# Mutating a nanobody against an ArsR/SmtB metalloregulator

The target is an ArsR/SmtB family metalloregulatory transcription factor from Actinomycetota.

Target sequence: MSLMDVALCCPPVTDAVLDEDQAAELSGLLKALADPVRIRLVSLLAAAPNGELCACDLPELLDRAQPTVSHHLSQLTKAGIVEREQRGKWAWFRLRPEQLSAVCVALGGSAICGPDGAPQSGDPSRSGS

Starting nanobody, numbered sequentially rather than by an antibody scheme: QVQLQESGGGLVQAGGSLRLSCAASGNIDSIASVGWYRQAPGKEREFVAGILLDKPLYADSVKGRFTISRDNAKNTVYLQMNSLKPEDTAVYYCAAHDGWYRRTYWGQGTQVTVSS

This is the structural model for those sequences.
């Protein structure tokens, strides 16, 4: 398996002492996700039936004004959590699930986070992947 | 687990109509979006229409001709296809998407053939 296909950040924070670069990278990802609108944007993109959404559809889905949606998309793009592609008038966005998986692993370890996984009943918490 | 069963495909003349159905069974409570996709011979599968949180979404090539709808009481998604063109000929697949990893459940597909 190629490492280019996996977004690598950090070992679980409970398993190793992170160096400054690892802590900064994880902090940047966490800061980008620390907003209710951005969490909702991530969940919408994860559920998108075409694997992507147009910036033009997102204000209705979020019940937010276009400038607010655009601001939040910019923050997610800068953190590498979503990919942006301009198509004429509108940009289209898709989730980079490897970045979110890296956050999940860093906080909860690989036993909780998997490519197909929702948390299992009884033990793991609900988290995105 | 979610199981999807398509029906309603067939042969129709250009300008005609078909209604596809996708009946879902199993644990669908976490399904955030459902959709229709199609694959013509020698081409990649492409998105046709979907519903994300009650918002219908359409590929540009079908806007104004196709309508997607959902009957929650029957756990069924419909694709009404009007003004069909030979270019719409394809195997049509229903899919349901849930979760973080874009876990996707697919039906087996139903053939739609539009003759000139």
């Amino acid at each position: 398996m190629s490492l280019m296909d996996v977004a690598l950040c950090c070992p679980p924070v409970t398993d190793a002492v992170l160096d400054e670069d690892q802590a900064a990278e994880l902090s940047g990802l966490l800061k980008a996700l620390a907003d209710p609108v951005r969490i909702r944007l991530v969940s919408l993109l994860a559920a998108a039936p075409n694997g992507e959404l147009c910036a033009c559809d997102l204000p209705e889905l979020l019940d937010r004004a276009q400038p607010t949606v655009s601001h939040h998309l910019s923050q997610l793009t800068k953190a590498g959590i979503v990919e942006r592609e301009q198509r004429g008038k509108w940009a289209w966005f898709r989730l980079r699930p490897e970045q979110l998986s890296a956050v999940c692993v860093a906080l909860g370890g690989s036993a909780i986070c998997g490519p197909d996984g929702a948390p299992q009943s009884g033990d793991p918490s609900r988290s995105g992947s | 687990q979610v199981q999807l069963q398509e029906s309603g495909g067939g042969l129709v003349q250009a300008g005609g109509s078909l209604r596809l159905s996708c009946a879902a069974s199993g644990n669908i409570d976490s399904i955030a979006s459902v959709g229709w996709y199609r694959q013509a011979p020698g081409k990649e599968r492409e998105f046709v229409a979907g519903i994300l949180l009650d918002k219908p979404l359409y590929a540009d090539s079908v806007k104004g001709r196709f309508t997607i709808s959902r009957d929650n009481a029957k756990n069924t998604v419909y694709l009404q296809m009007n003004s069909l063109k030979p270019e719409d000929t394809a195997v049509y697949y229903c899919a349901a998407h849930d979760g973080w990893y874009r876990r996707t459940y697919w039906g087996q597909g139903t053939q739609v053939t539009v003759s000139s």

All structures and binding effects described here come from computation, not measurement.

## The binder's CDR3 loop and its neighbors

Q: Binder Tyr101 grazes target Asp116 and Ser129, and binder Arg102 grazes target Ala46. With a budget only for mutants that improve predicted binding, does Tyr101 to Ser with Arg102 to Ile qualify?

A: It doesn't; predicted binding goes down. The mutant cannot be placed reliably on the target, and the faint original contacts do not explain why. The starting design remains the current lead.

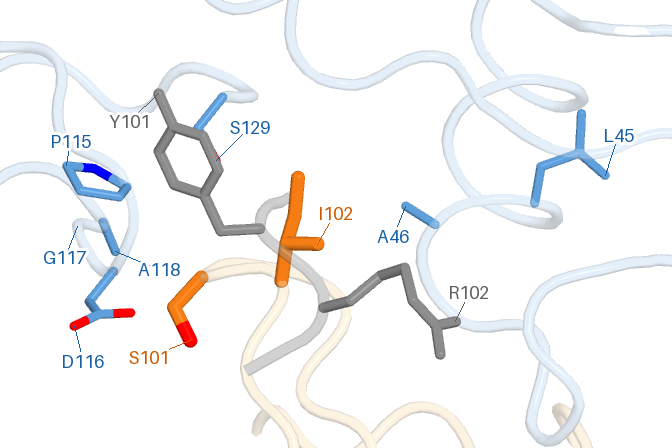
Tyr101 to Ser and Arg102 to Ile, overlaid on the earlier pose near target Ala46, Asp116 and Ser129, with old side chains gray, new ones orange and target residues blue. Throughout, dashed lines are the polar contacts of just the one model drawn; some don't hold up in repeat predictions, and the text doesn't count them.

Q: Binder Leu52, in CDR2, rests against target Leu44, Ala47, Leu53 and Leu61, while Arg102 and Arg103 brush target Ala46 and Asp116, respectively. Do Leu52 to Ile, Arg102 to Met and Arg103 to Thr cost anything in predicted binding?

A: No, the mutant gains predicted binding and becomes the current lead. In a shifted pose, Ile52 meets target Ala47, Ala48 and Leu61, Met102 lies against target Leu95 and Pro97, and Thr103 has no lasting partner. Binder Ser33 adds a hydrogen bond to the backbone of target Ala48, though some packing elsewhere is lost. Methionine plausibly suits its nonpolar patch, but the credit belongs to the three mutations together.

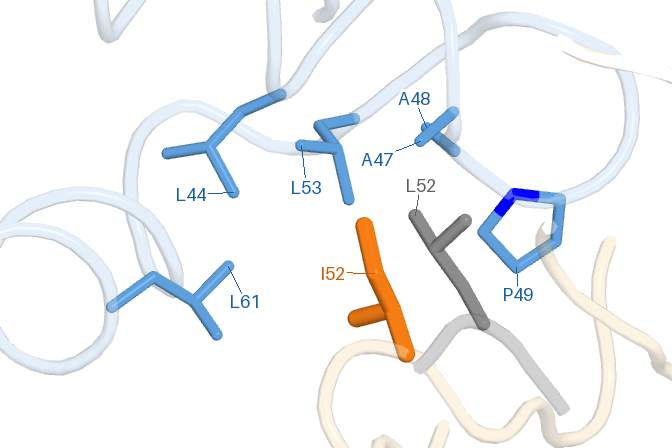
Leu52 to Ile among target Leu44, Ala47, Ala48 and Leu61.

Q: Binder His97 hydrogen-bonds to the backbone of target Ala46 and lies along Ala47 through Gly51, while Tyr101 now touches target Ala118. Do His97 to Arg and Tyr101 to Asn make a weaker predicted binder?

A: No, a stronger one is predicted, and both mutations join the current lead. The pose shifts, with Arg97 keeping the hydrogen bond and all the packing partners except target Pro49. Asn101 makes no steady contact, and Met102 leaves target Leu95. These contacts do not explain the gain.

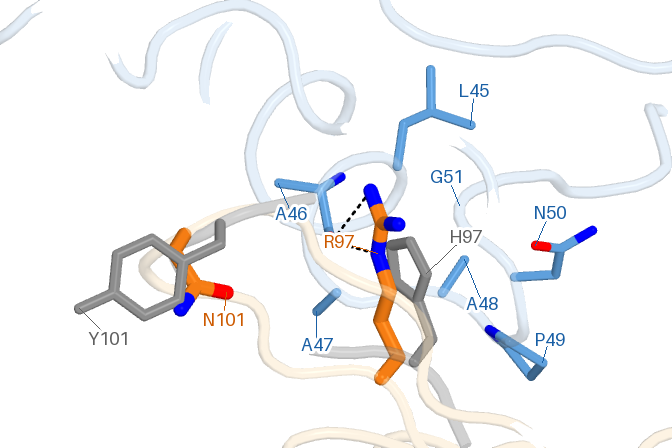
His97 to Arg and Tyr101 to Asn, with target Leu45 through Gly51.

Q: Binder Met102 sits against target Ala46 and Pro97, Thr103 has no steady partner, and Thr104 hydrogen-bonds to target Asn50. How do Met102 to Gly, Thr103 to Glu and Thr104 to Ser alter the interaction?

A: The predicted interaction is greatly diminished, so the current lead stays. The pose moves, neither Gly102 nor Glu103 holds the target, and Ser104 only skims target Asn50. Losing methionine's nonpolar surface and threonine's hydrogen bond probably contributes.

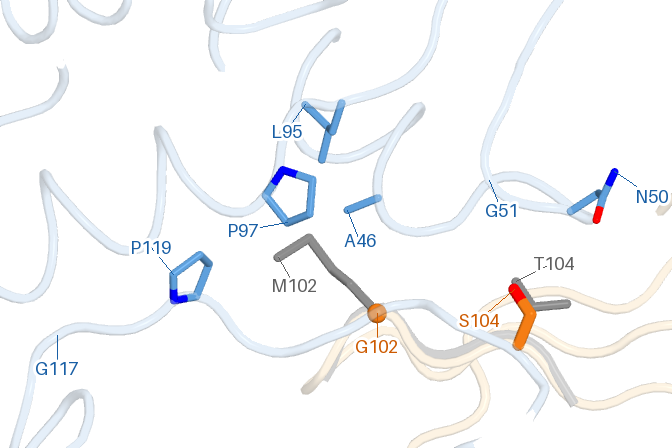
Met102 to Gly and Thr104 to Ser near target Ala46, Asn50 and Pro97.

Q: Binder Arg97 bonds to the backbone of target Ala46, and Gly99 lightly touches target Ala46 and Ala47. If only improved predicted binding earns a place, does Arg97 to Tyr with Gly99 to Gln qualify?

A: It doesn't; predicted binding falls sharply. Tyr97 lies on target Pro49, Asn50 and Gly51, and Gln99 on target Ala46 and Ala47. However, the hydrogen bond from position 97 disappears, as does one from binder Tyr37 to the backbone of target Pro49. The new packing seems a poor trade for those bonds.

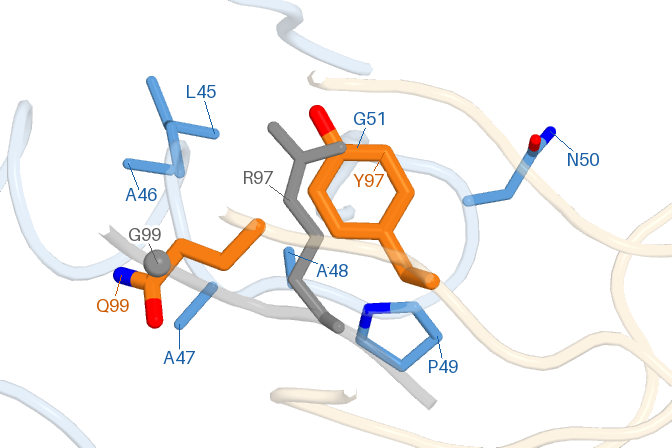
Arg97 to Tyr and Gly99 to Gln beside target Leu45 through Gly51.

## CDR1, CDR2 and the target loop around Pro49

Q: Binder Ile52 contacts target Ala47, Ala48 and Leu61, while Lys55 bonds to the backbone of target Glu60 and leans on Leu61. Do Ile52 to Gln and Lys55 to Tyr cost any predicted binding?

A: Yes, much predicted binding is lost. Gln52 hydrogen-bonds to the backbone of target Leu44, and Tyr55 to target Asp57, but the pose shifts and binder Ser33 loses its hold on target Ala48. A polar amide may be ill suited to a site lined with leucines, even when it finds a hydrogen bond.

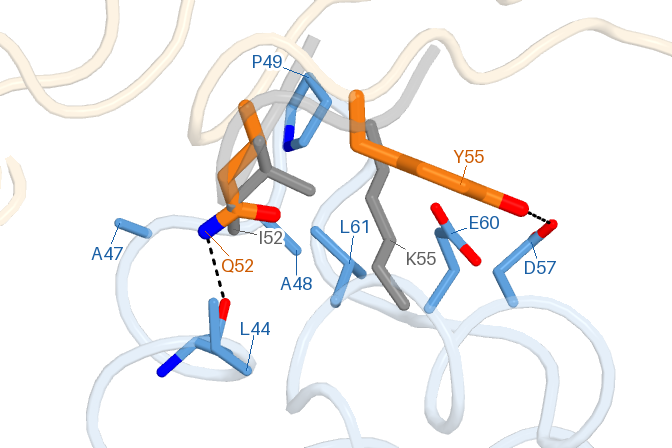
Ile52 to Gln and Lys55 to Tyr near target Leu44, Asp57 and Glu60, with the old binder overlaid on the new pose.

Q: Binder Ser33 hydrogen-bonds to the backbone of target Ala47 and Ala48, Ile52 rests on the same alanines, and Gly99 grazes target Ala46 and Ala47. Do Ser33 to Leu, Ile52 to Leu and Gly99 to Asp weaken predicted binding?

A: Yes, the binder is predicted to be far weaker, with no dependable pose. Leucine lacks serine's hydroxyl, which makes position 33 a reasonable suspect, although the new charge at 99 could also matter.

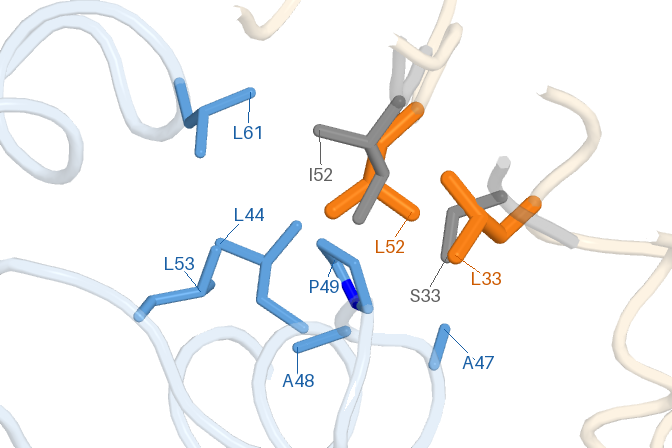
Ile52 to Leu and Ser33 to Leu near target Ala47, Ala48, Pro49 and Leu61.

Q: Binder Ser33 bonds to the target backbone and tucks against target Ala48 and Pro49, while Thr104 holds target Asn50. How do Ser33 to Asn and Thr104 to Ser change the interaction?

A: The computed interaction is greatly diminished, and the pose is too uncertain to show new contacts. Both replacements can form hydrogen bonds, so side-chain size and shape probably matter as well as polarity.

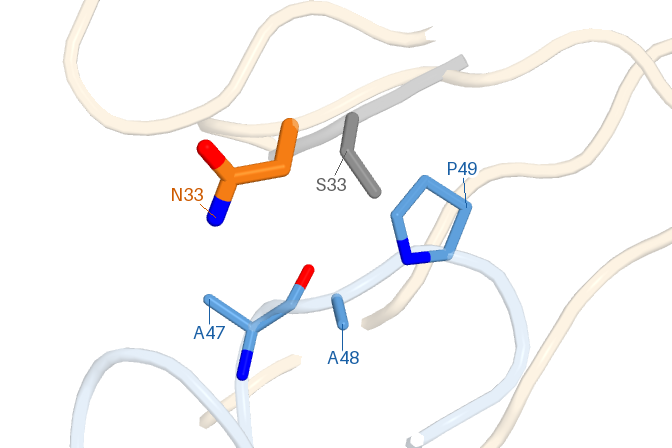
Ser33 to Asn beside target Ala47, Ala48 and Pro49.

Q: Binder Leu57 lies against target Asp57, Thr103 lacks a steady contact, and Thr104 bonds to target Asn50. On a budget reserved for predicted gains, do Leu57 to Arg, Thr103 to Lys and Thr104 to Leu qualify?

A: They don't; predicted binding drops steeply, and no trustworthy pose emerges. Arginine could in principle pair with target Asp57, but nothing shows that it does. Removing the hydroxyl of Thr104 is one possible cause.

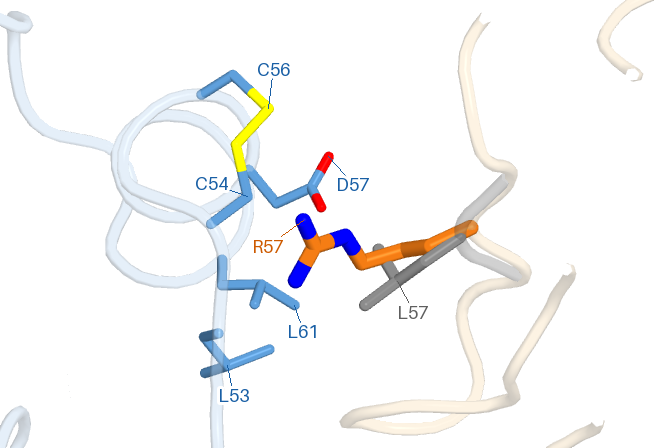
Leu57 to Arg, overlaid on the earlier pose near target Leu53, Asp57 and Leu61.

## The target helix from Leu44 to Ala47

Q: Binder Leu53 touches target Leu44, while Asn101 has no regular partner. Is there a predicted binding cost to Leu53 to Trp with Asn101 to His?

A: Yes, predicted binding is lost. Trp53 still meets target Leu44 and His101 stays unengaged, but binder Ile52 parts from target Leu61. The large indole may disturb its neighbor's packing without finding a new partner.

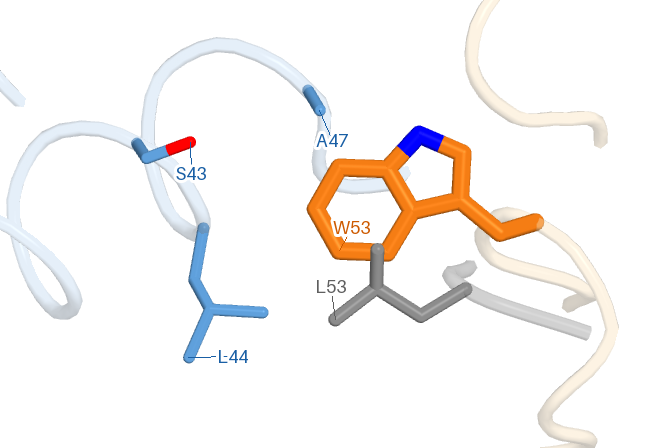
Leu53 to Trp near target Ser43, Leu44 and Ala47, with the old binder overlaid on the new pose.

Q: Binder Leu53 covers target Leu44, Met102 meets target Ala46 and Pro97, and Thr104 bonds to target Asn50. Do Leu53 to Ala, Met102 to Leu and Thr104 to Asp make a weaker predicted binder?

A: Yes, a weaker one is expected. Leu102 keeps methionine's partners and Asp104 bonds to the backbone of target Asn50, but Ala53 no longer reaches target Leu44. Binder Ser33 also loses its bond to target Ala48, and Arg97 its contact with target Asn50. These losses may add up.

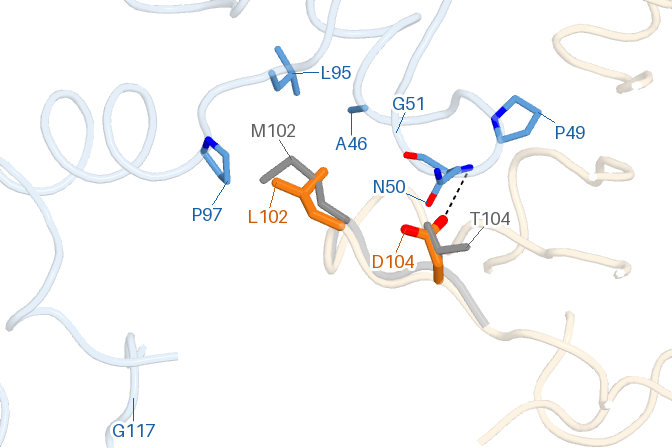
Met102 to Leu and Thr104 to Asp near target Ala46, Asn50 and Pro97.

Q: Binder Ala32 and Ile52 both press on target Ala47, and Ile52 also reaches target Ala48 and Leu61. What do Ala32 to Tyr and Ile52 to Trp do to the interaction?

A: The predicted interaction is severely diminished, and the mutant has no reliable placement. Two large aromatic rings may overcrowd a spot where the proteins already sit close together.

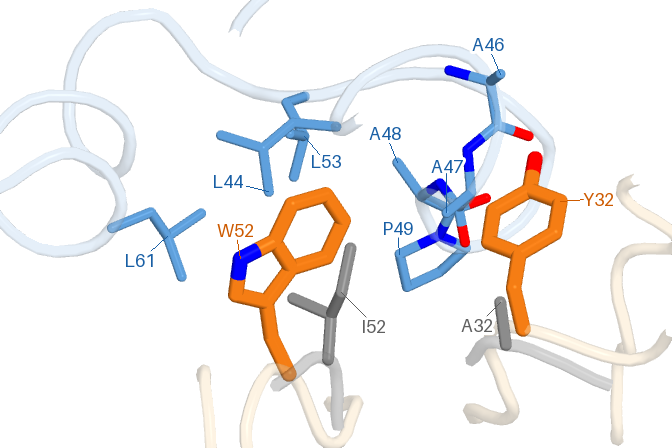
Ile52 to Trp and Ala32 to Tyr, overlaid on the earlier pose near target Ala47, Ala48 and Leu61.

## Between target Ala47 and Leu61

Q: Binder Lys55 bonds to the backbone of target Glu60, and Thr104 to target Asn50. If we can afford only predicted improvements, does Lys55 to Tyr with Thr104 to Leu qualify?

A: It doesn't; predicted binding goes down. Tyr55 hydrogen-bonds to target Asp57 and lies against Glu60 and Leu61, but Leu104 merely brushes target Pro49. In the shifted pose, binder Ser33 releases target Ala48 and Tyr37 leaves target Asn50. The looser hold on this loop likely outweighs tyrosine's new contacts.

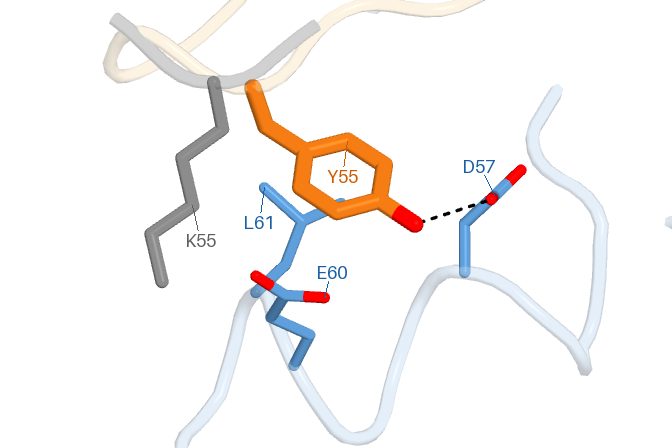
Lys55 to Tyr beside target Asp57, Glu60 and Leu61.

Q: Binder Ala32 rests on target Ala47, Val34 grazes target Pro49, and Ile52 meets target Ala47, Ala48 and Leu61. Do Ala32 to Met, Val34 to Trp and Ile52 to Leu cost any predicted binding?

A: No cost; predicted binding roughly holds, though without a gain the current lead stays. Met32 and Trp34 repeat their predecessors' contacts, and Leu52 keeps isoleucine's partners while adding target Leu53. Leucine therefore seems acceptable at 52, which suggests that Leu33 or Asp99 drives the loss in the earlier mutant containing all three.

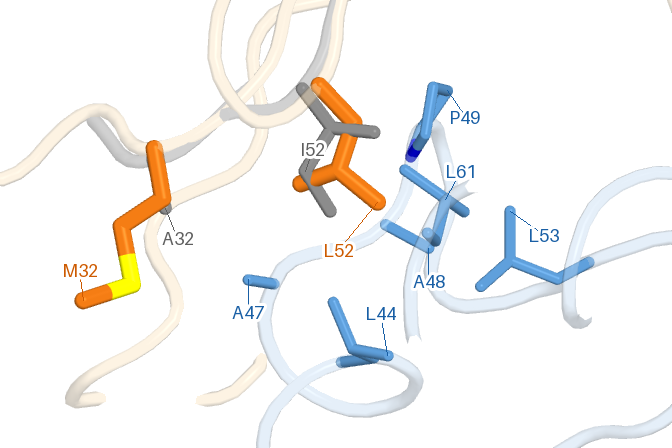
Ile52 to Leu and Ala32 to Met near target Ala47, Ala48, Leu53 and Leu61.

Q: Binder Ala32 and Ile52 share target Ala47, and binder Leu53 contacts target Leu44. Do Ala32 to Leu, Ile52 to Tyr and Leu53 to Tyr weaken predicted binding?

A: Yes, the modelled binder is far weaker. Leu32 adds target Ala46, but Tyr52 leaves target Leu61 for Pro49 and Leu53, and Tyr53 trades target Leu44 for Ser43 and Ala47. As the pose moves, binder Ser33 and Tyr37 lose their bonds to the backbone of target Ala48 and Pro49. The added bulk probably pushes the binder out of register with the loop.

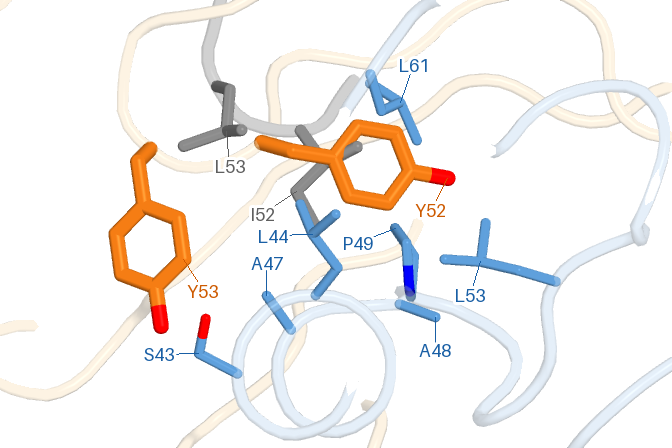
Ile52 to Tyr and Leu53 to Tyr among target Ser43, Leu44, Ala47 and Pro49.

Q: Binder Lys55 engages target Glu60 and Leu61, Leu57 touches target Asp57, and Thr104 bonds to target Asn50. How do Lys55 to Tyr, Leu57 to Arg and Thr104 to Ile alter the interaction?

A: The predicted interaction is greatly diminished, with no credible pose. Both mutants carrying Arg57 end this way, whereas Tyr55 with Leu104 keeps a pose. That casts suspicion on the arginine without isolating it.

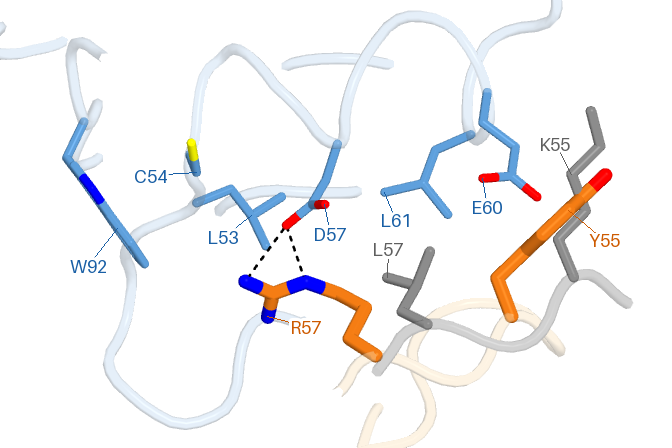
Leu57 to Arg and Lys55 to Tyr near target Asp57, Glu60, Leu61 and Trp92.

## The whole interface

The best design overall is the third mutant, which carries Leu52 to Ile, His97 to Arg, Tyr101 to Asn, Arg102 to Met and Arg103 to Thr. It is predicted to bind far better than the starting nanobody, with a confidently modelled interface.

Final sequence: QVQLQESGGGLVQAGGSLRLSCAASGNIDSIASVGWYRQAPGKEREFVAGIILDKPLYADSVKGRFTISRDNAKNTVYLQMNSLKPEDTAVYYCAARDGWNMTTYWGQGTQVTVSS

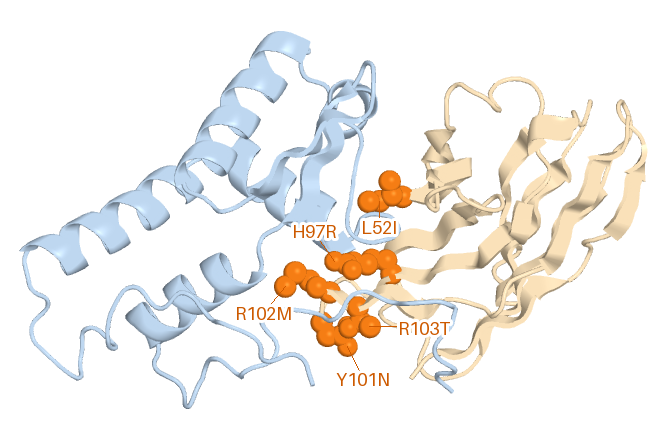
The final complex, with the target pale blue, the binder pale orange and side chains that differ from the start as orange spheres.

The predictions favor a binder that holds the target's Ala46 to Gly51 stretch through hydrogen bonds, mostly to its backbone. Small, polar Ser33 bonds to target Ala47 and Ala48, long Arg97 to target Ala46, and Thr104 to target Asn50. Framework Tyr37 bonds to target Pro49 and Glu52, while Phe47 and Trp106 rest on target Trp92 and Asn50, though no mutant tests these three aromatics.

Around that core, the predictions favor medium-sized nonpolar side chains on the binder: isoleucine or leucine at 52, leucine at 53 and 57, and methionine at 102. Lys55 adds a bond to the backbone of target Glu60.

Because every mutant combines mutations, the cautions for single positions are inferences. The predictions argue against aromatic or polar residues at 52, aromatics or alanine at 53, larger residues at 33, tyrosine at 55 or 97, arginine at 57, glycine at 102, and replacing Thr104. Above all, they favor keeping the hydrogen bonds to the target loop over gaining contacts elsewhere.